# Mutations in a minibinder against a Streptomyces secreted protein

The target is a secreted protein from Streptomyces, or possibly one domain of it.

Target sequence: MRKRIGLLAAAGALALVGATAPTAAADGHGKGYYGVWASNVNVREVYPDACWNYPSPTNCPGILGQVSAPTQVFVRCQFAGQPVGGNPYWVVVEVPGWTHYGVMASYYIDNRTNWIDGVPTECVWAGG

Starting binder: RKKRALAGLYDDMSGEEQRAGARFLRDSWRNLPPEMADLSGEEMDELHVALMAVFREIWRRLSQ

All structures and binding changes described here are computational predictions, not experimental observations.

## 1. R19L+M44N

In the starting binder, the first parent, Arg19 in helix 1 rests against target Tyr54, and Met44 in helix 2 against target Trp115. The candidate is a poorer predicted binder. The model cannot place it reliably. Polar asparagine may cover the indole less well than methionine, but either mutation could be responsible.

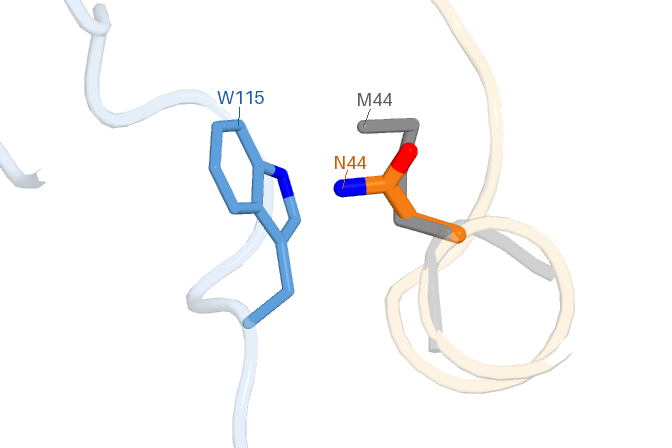
M44N on the parent's pose near target Trp115, with the old side chain gray, the new one orange and the target blue. Each close-up shows one of several predicted models, with close polar atoms joined by dashes; the text counts only contacts that most of the models share.

## 2. R26E+G41E

Binder Arg26 in helix 1 hydrogen-bonds to the backbone of target Asn53, while Gly41 in helix 2 grazes target Asp27, Thr113, Trp115 and Asp117. This pair underperforms in silico, leaving no dependable binding mode. Glutamate cannot replace arginine as a hydrogen-bond donor, and at position 41 it may be repelled by the aspartates.

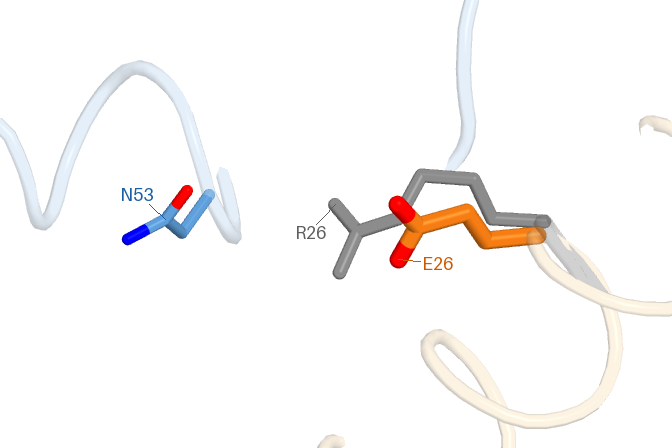
R26E on the parent's pose, with target Asn53.

## 3. G41A

This mutation adds just a methyl group to binder Gly41, close to target Asp27, Thr113, Trp115 and Asp117. By the model, the candidate is less likely to bind. Its placement is uncertain, suggesting that helix 2 approaches too closely here to accommodate a side chain.

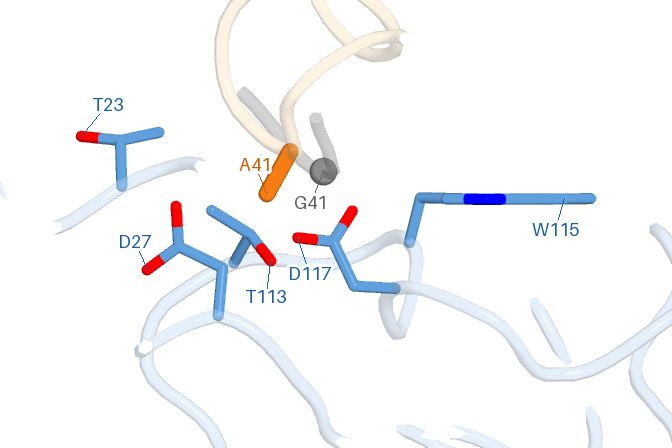
G41A on the parent's pose, with target Asp27, Thr113, Trp115 and Asp117.

## 4. K3E+A22D

Lys3, in the binder's N-terminal loop, shares a backbone hydrogen bond with target Arg112 despite their like charges. Ala22 in helix 1 lies against target Tyr54. The result is a poorer predicted binder with no well-defined complex. The cost of pressing aspartate against an aromatic ring may outweigh any relief of repulsion, though the effects are not separated.

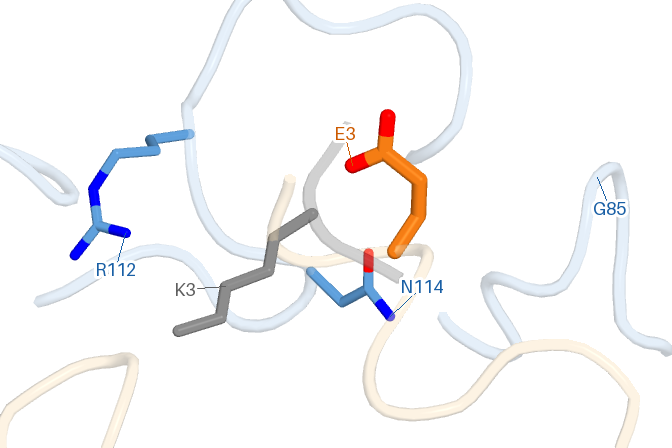
K3E on the parent's pose, with target Gly85, Arg112 and Asn114.

## 5. R1N+D45L

Binder Arg1 contacts target Trp37 and forms a salt bridge with Asp110. Asp45 in helix 2 hydrogen-bonds to the target backbone at Asn114 and Trp115. The candidate underperforms in silico and cannot be positioned with confidence. Asparagine lacks the charge and leucine's side chain accepts no hydrogen bonds, so either loss could matter.

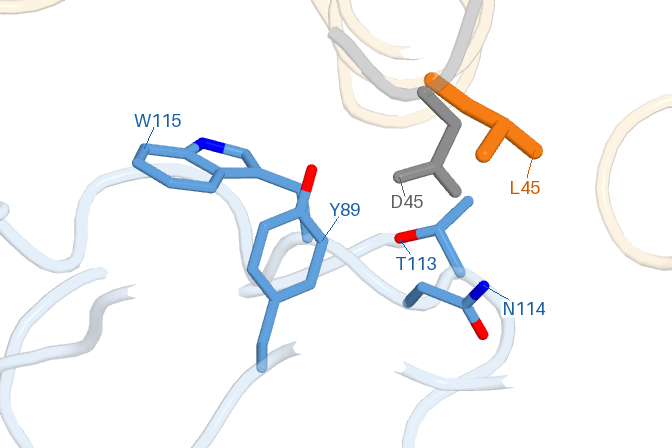
D45L on the parent's pose, with target Asn114 and Trp115.

## 6. W29I

Trp29 in binder helix 1 lies against target Tyr89 and Trp115. Its replacement gives a better predicted binder, which becomes the parent. Ile29 retains only the Trp115 contact, and the binder resettles: Gln18 meets target Pro83, and Asp45 gains a hydrogen bond to target Asn114. The smaller hydrophobic side chain may allow a better overall fit.

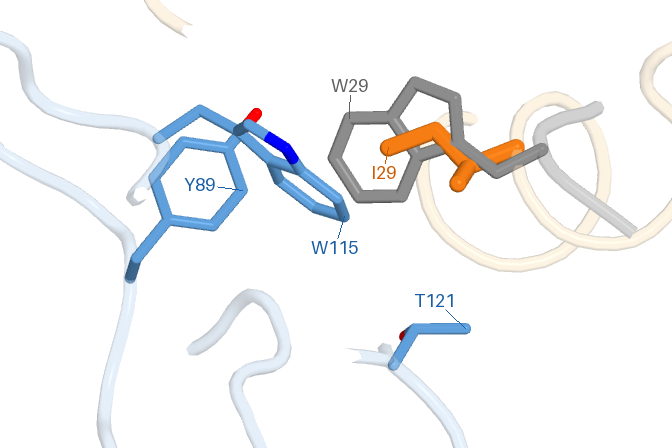
W29I with target Tyr89, Trp115 and Thr121.

## 7. V54R

Val54 in binder helix 2 has no consistent contact with the target. The mutant is less likely to bind, by the model. Arg54 also stays clear, but the binder moves, bringing Lys3 against target Asn114 and Ile29 against target Thr121. These contacts do not explain the decline.

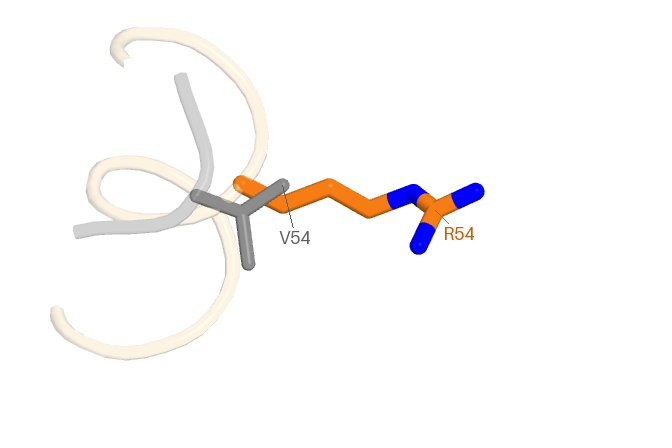
V54R, with no target residue near enough to draw.

## 8. L6F+V54R

Leu6 in the binder's N-terminal loop touches target Pro88 and Asn114, whereas binder Val54 lies outside the interface. The candidate outperforms the parent in silico by a wide margin, and both mutations are carried forward.

Phe6 keeps leucine's partners and adds target Tyr89, while Arg54 still finds none. Binder Lys3 gains contact with target Asn114, and Asp45 loses its recently acquired hydrogen bond. Because V54R alone is unfavorable, the gain probably comes from L6F, whose ring may better cover the proline and tyrosine surface.

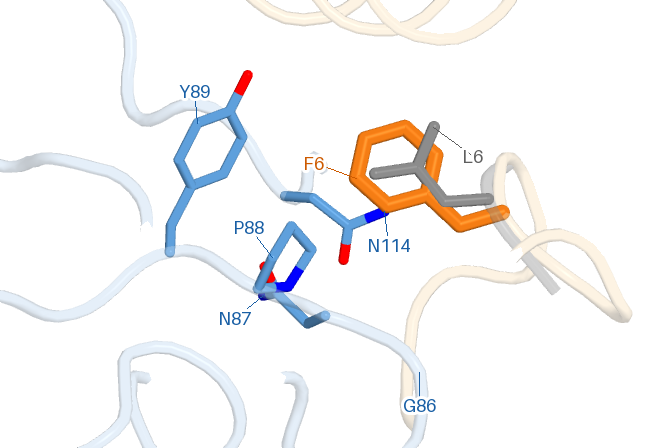
L6F with target Pro88, Tyr89 and Asn114.

## 9. K3R

Binder Lys3 now hydrogen-bonds to the backbone of target Asn111 and runs along Arg112, Thr113 and Asn114. Arginine here makes a poorer predicted binder. It only brushes target Tyr107. Binder Lys2 gains contact with target Ser106, but Glu42 loses its salt bridge to target Arg112. The bulkier guanidinium group may not fit where lysine does.

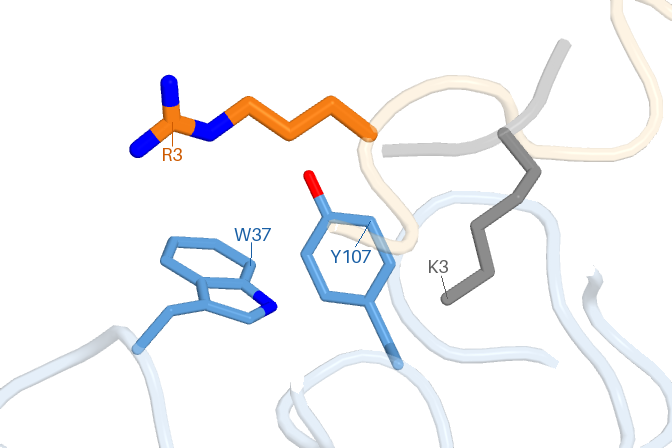
K3R near target Trp37 and Tyr107, with the parent laid onto the new pose.

## 10. K2R+E42H

Lys2 in the binder's loop contacts target Trp37 and Tyr107. Glu42 in helix 2 pairs with target Arg112, and its backbone hydrogen-bonds to the like-charged target Asp27. Predicted binding is about unchanged, and the parent stays.

Arg2 has no stable partner, and His42 only skims target Asp27 and Thr113. Binder Lys3 leaves target Arg112 and bonds to the Ser106 backbone. Reduced repulsion from Asp27 may offset the lost contacts.

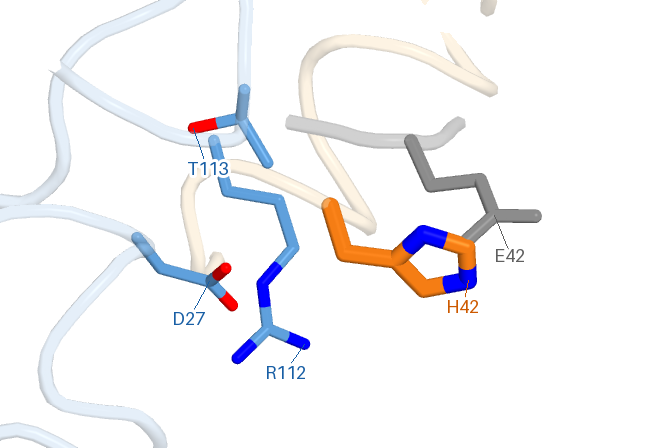
E42H with target Asp27, Arg112 and Thr113.

## 11. G41A

In the current parent, the backbone of Gly41 hydrogen-bonds to target Asp27. With alanine, the candidate is far less likely to bind, by the model. Again no reliable complex emerges, supporting the inference that even a methyl group crowds this spot.

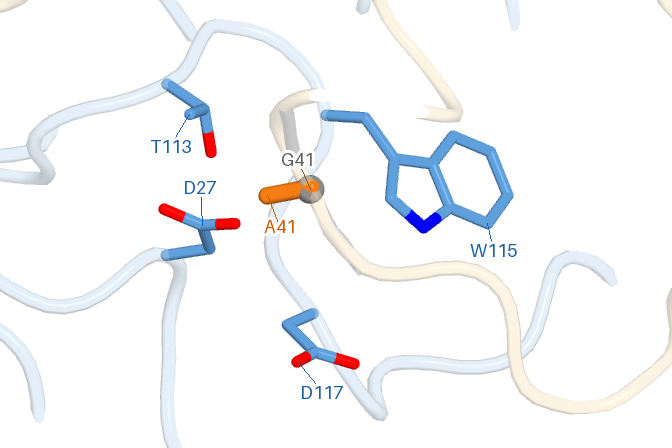
G41A on the parent's pose, with target Asp27, Thr113, Trp115 and Asp117.

## 12. R26A

Binder Arg26 hydrogen-bonds to the target backbone at Trp52, Asn53 and Ala80, and leans on Asn53 and Phe79. The alanine mutant is a far poorer predicted binder, and its position is unresolved. Arginine's reach and hydrogen-bond donors probably anchor helix 1, consistent with candidate 2.

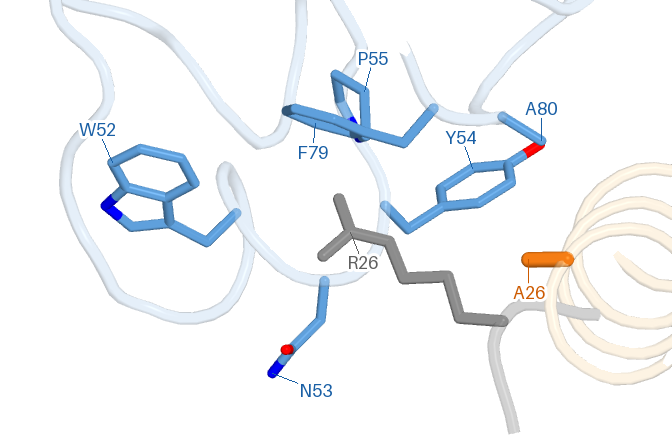
R26A with target Trp52, Asn53, Phe79 and Ala80.

## 13. R30Q

Arg30 in binder helix 1 forms a salt bridge with target Glu122. The candidate roughly matches the parent in silico and is not kept. Gln30 makes no lasting contact, so the bridge appears dispensable, perhaps because water competes for both charges.

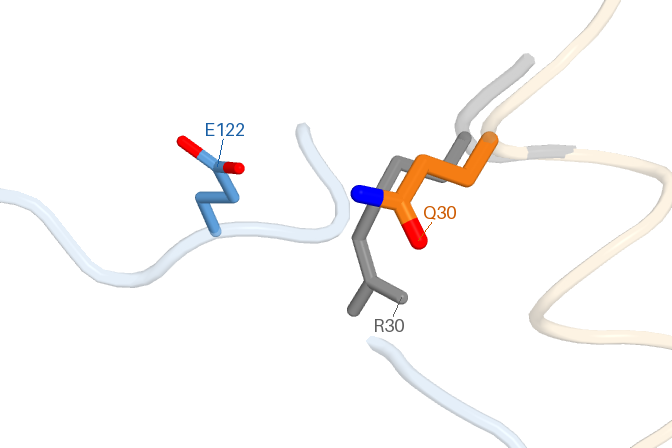
R30Q with target Glu122.

## 14. E42Q+D45E

Binder Glu42 contacts target Asp27 and Arg112, while Asp45 bonds to the target backbone at Asn114 and Trp115. The candidate underperforms severely in silico.

Gln42 merely grazes target Thr113, and Glu45 keeps the backbone bonds in a repositioned complex. Binder Arg26 loses target Asn53, Gln18 trades target Pro83 for Tyr54, and Ile29 and Arg30 settle against target Thr121 and Glu122, respectively. Since candidate 10 tolerates losing Glu42, the longer Glu45 may be displacing the binder, although it is not tested alone.

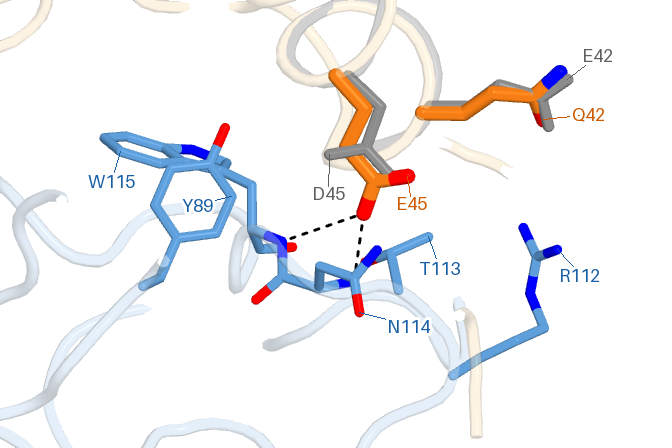
E42Q+D45E near target Arg112, Thr113, Asn114 and Trp115, with the parent laid onto the new pose.

## 15. D45N

An amide of similar size replaces the carboxylate through which binder Asp45 engages target Asn114 and Trp115. By the model, binding becomes much less likely, and no trustworthy arrangement is found. The target's backbone NH groups probably favor a charged acceptor over neutral asparagine.

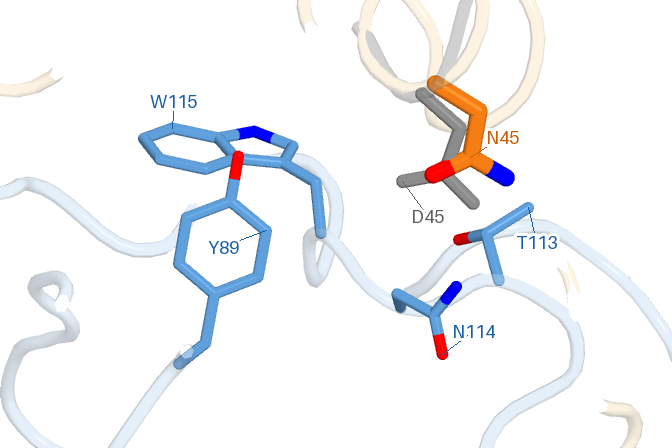
D45N on the parent's pose, with target Asn114 and Trp115.

## 16. R30A+M44R

Binder Arg30 pairs with target Glu122, and Met44 covers target Trp115. This combination is a much poorer predicted binder, without a settled orientation. Given the tolerance for R30Q, replacing hydrophobic methionine with a charged residue is the likelier cause, though that mutation is not isolated.

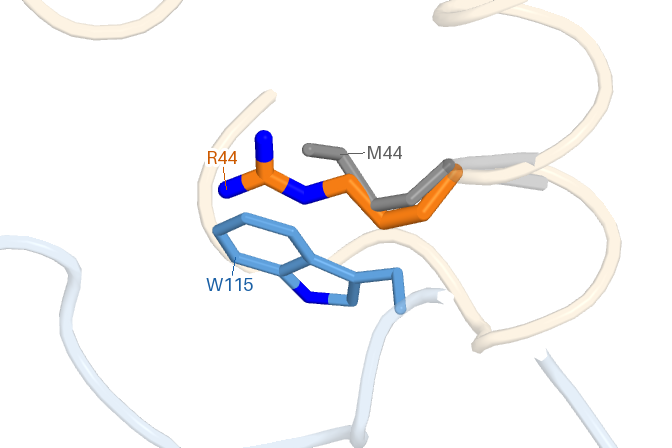
M44R on the parent's pose, with target Trp115.

## 17. K3P+Y10I

In the binder's loop, Lys3 follows the target from Asn111 to Asn114, and Tyr10 rests on target Pro83 and Pro88. The candidate greatly underperforms in silico.

Pro3 has no regular partner, and Ile10 only brushes target Tyr54 and Pro83. As the binder moves, Lys2 loses target Tyr107 and Phe6 loses target Tyr89 and Asn114, while helix 1 gains contacts with target Tyr54, Thr121 and Glu122. Proline's rigidity, the missing aromatic ring, or both may dislodge the loop.

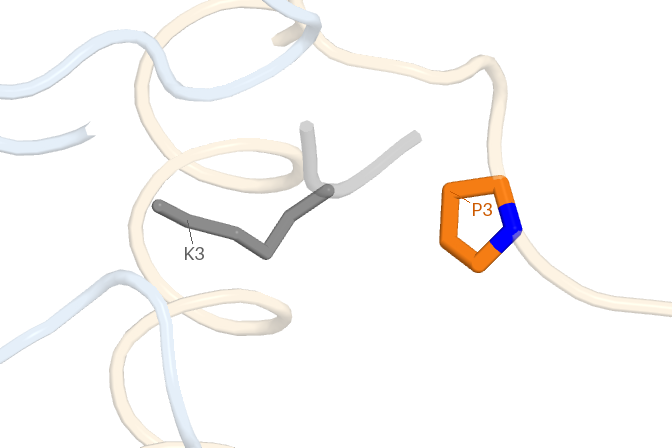
K3P with the parent laid onto the new pose and no target residue near enough to draw.

## Final design and target preferences

Candidate 8, carrying L6F+W29I+V54R, is the best overall. It is a far better predicted binder than the starting design, with a confidently modelled interface.

Final binder: RKKRAFAGLYDDMSGEEQRAGARFLRDSIRNLPPEMADLSGEEMDELHVALMARFREIWRRLSQ

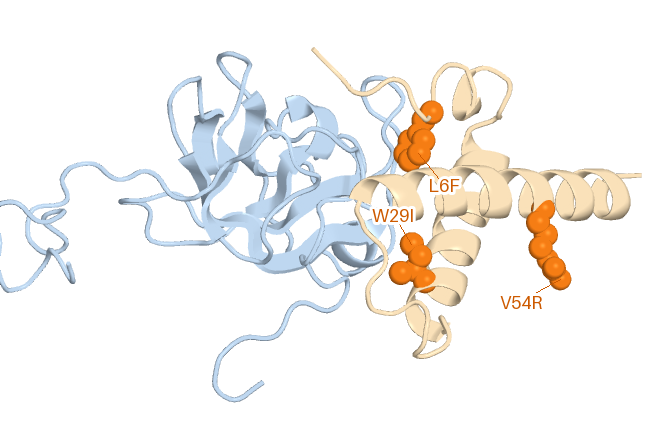
The final complex, with the target pale blue, the binder pale orange and the side chains changed by L6F+W29I+V54R as orange spheres.

The predictions favor aromatic binder residues against the target's Pro83, Pro88 and Tyr89 surface: phenylalanine at position 6 and, less certainly, tyrosine at 10. Binder His48 also contacts this patch but is untested. Beside target Trp115, they favor isoleucine over tryptophan at 29, and probably a hydrophobic residue such as methionine at 44.

The favored polar anchors engage the target's backbone: binder Arg26 as a long donor, Asp45 as a short charged acceptor, and Lys3 in preference to arginine. The salt bridges from binder Arg30 and Glu42 seem more negotiable, and Arg54 shows no benefit of its own. By the model, a binder should avoid adding a side chain at Gly41, shortening Arg26, neutralizing Asp45 and, more tentatively, lengthening Asp45 or making position 44 polar.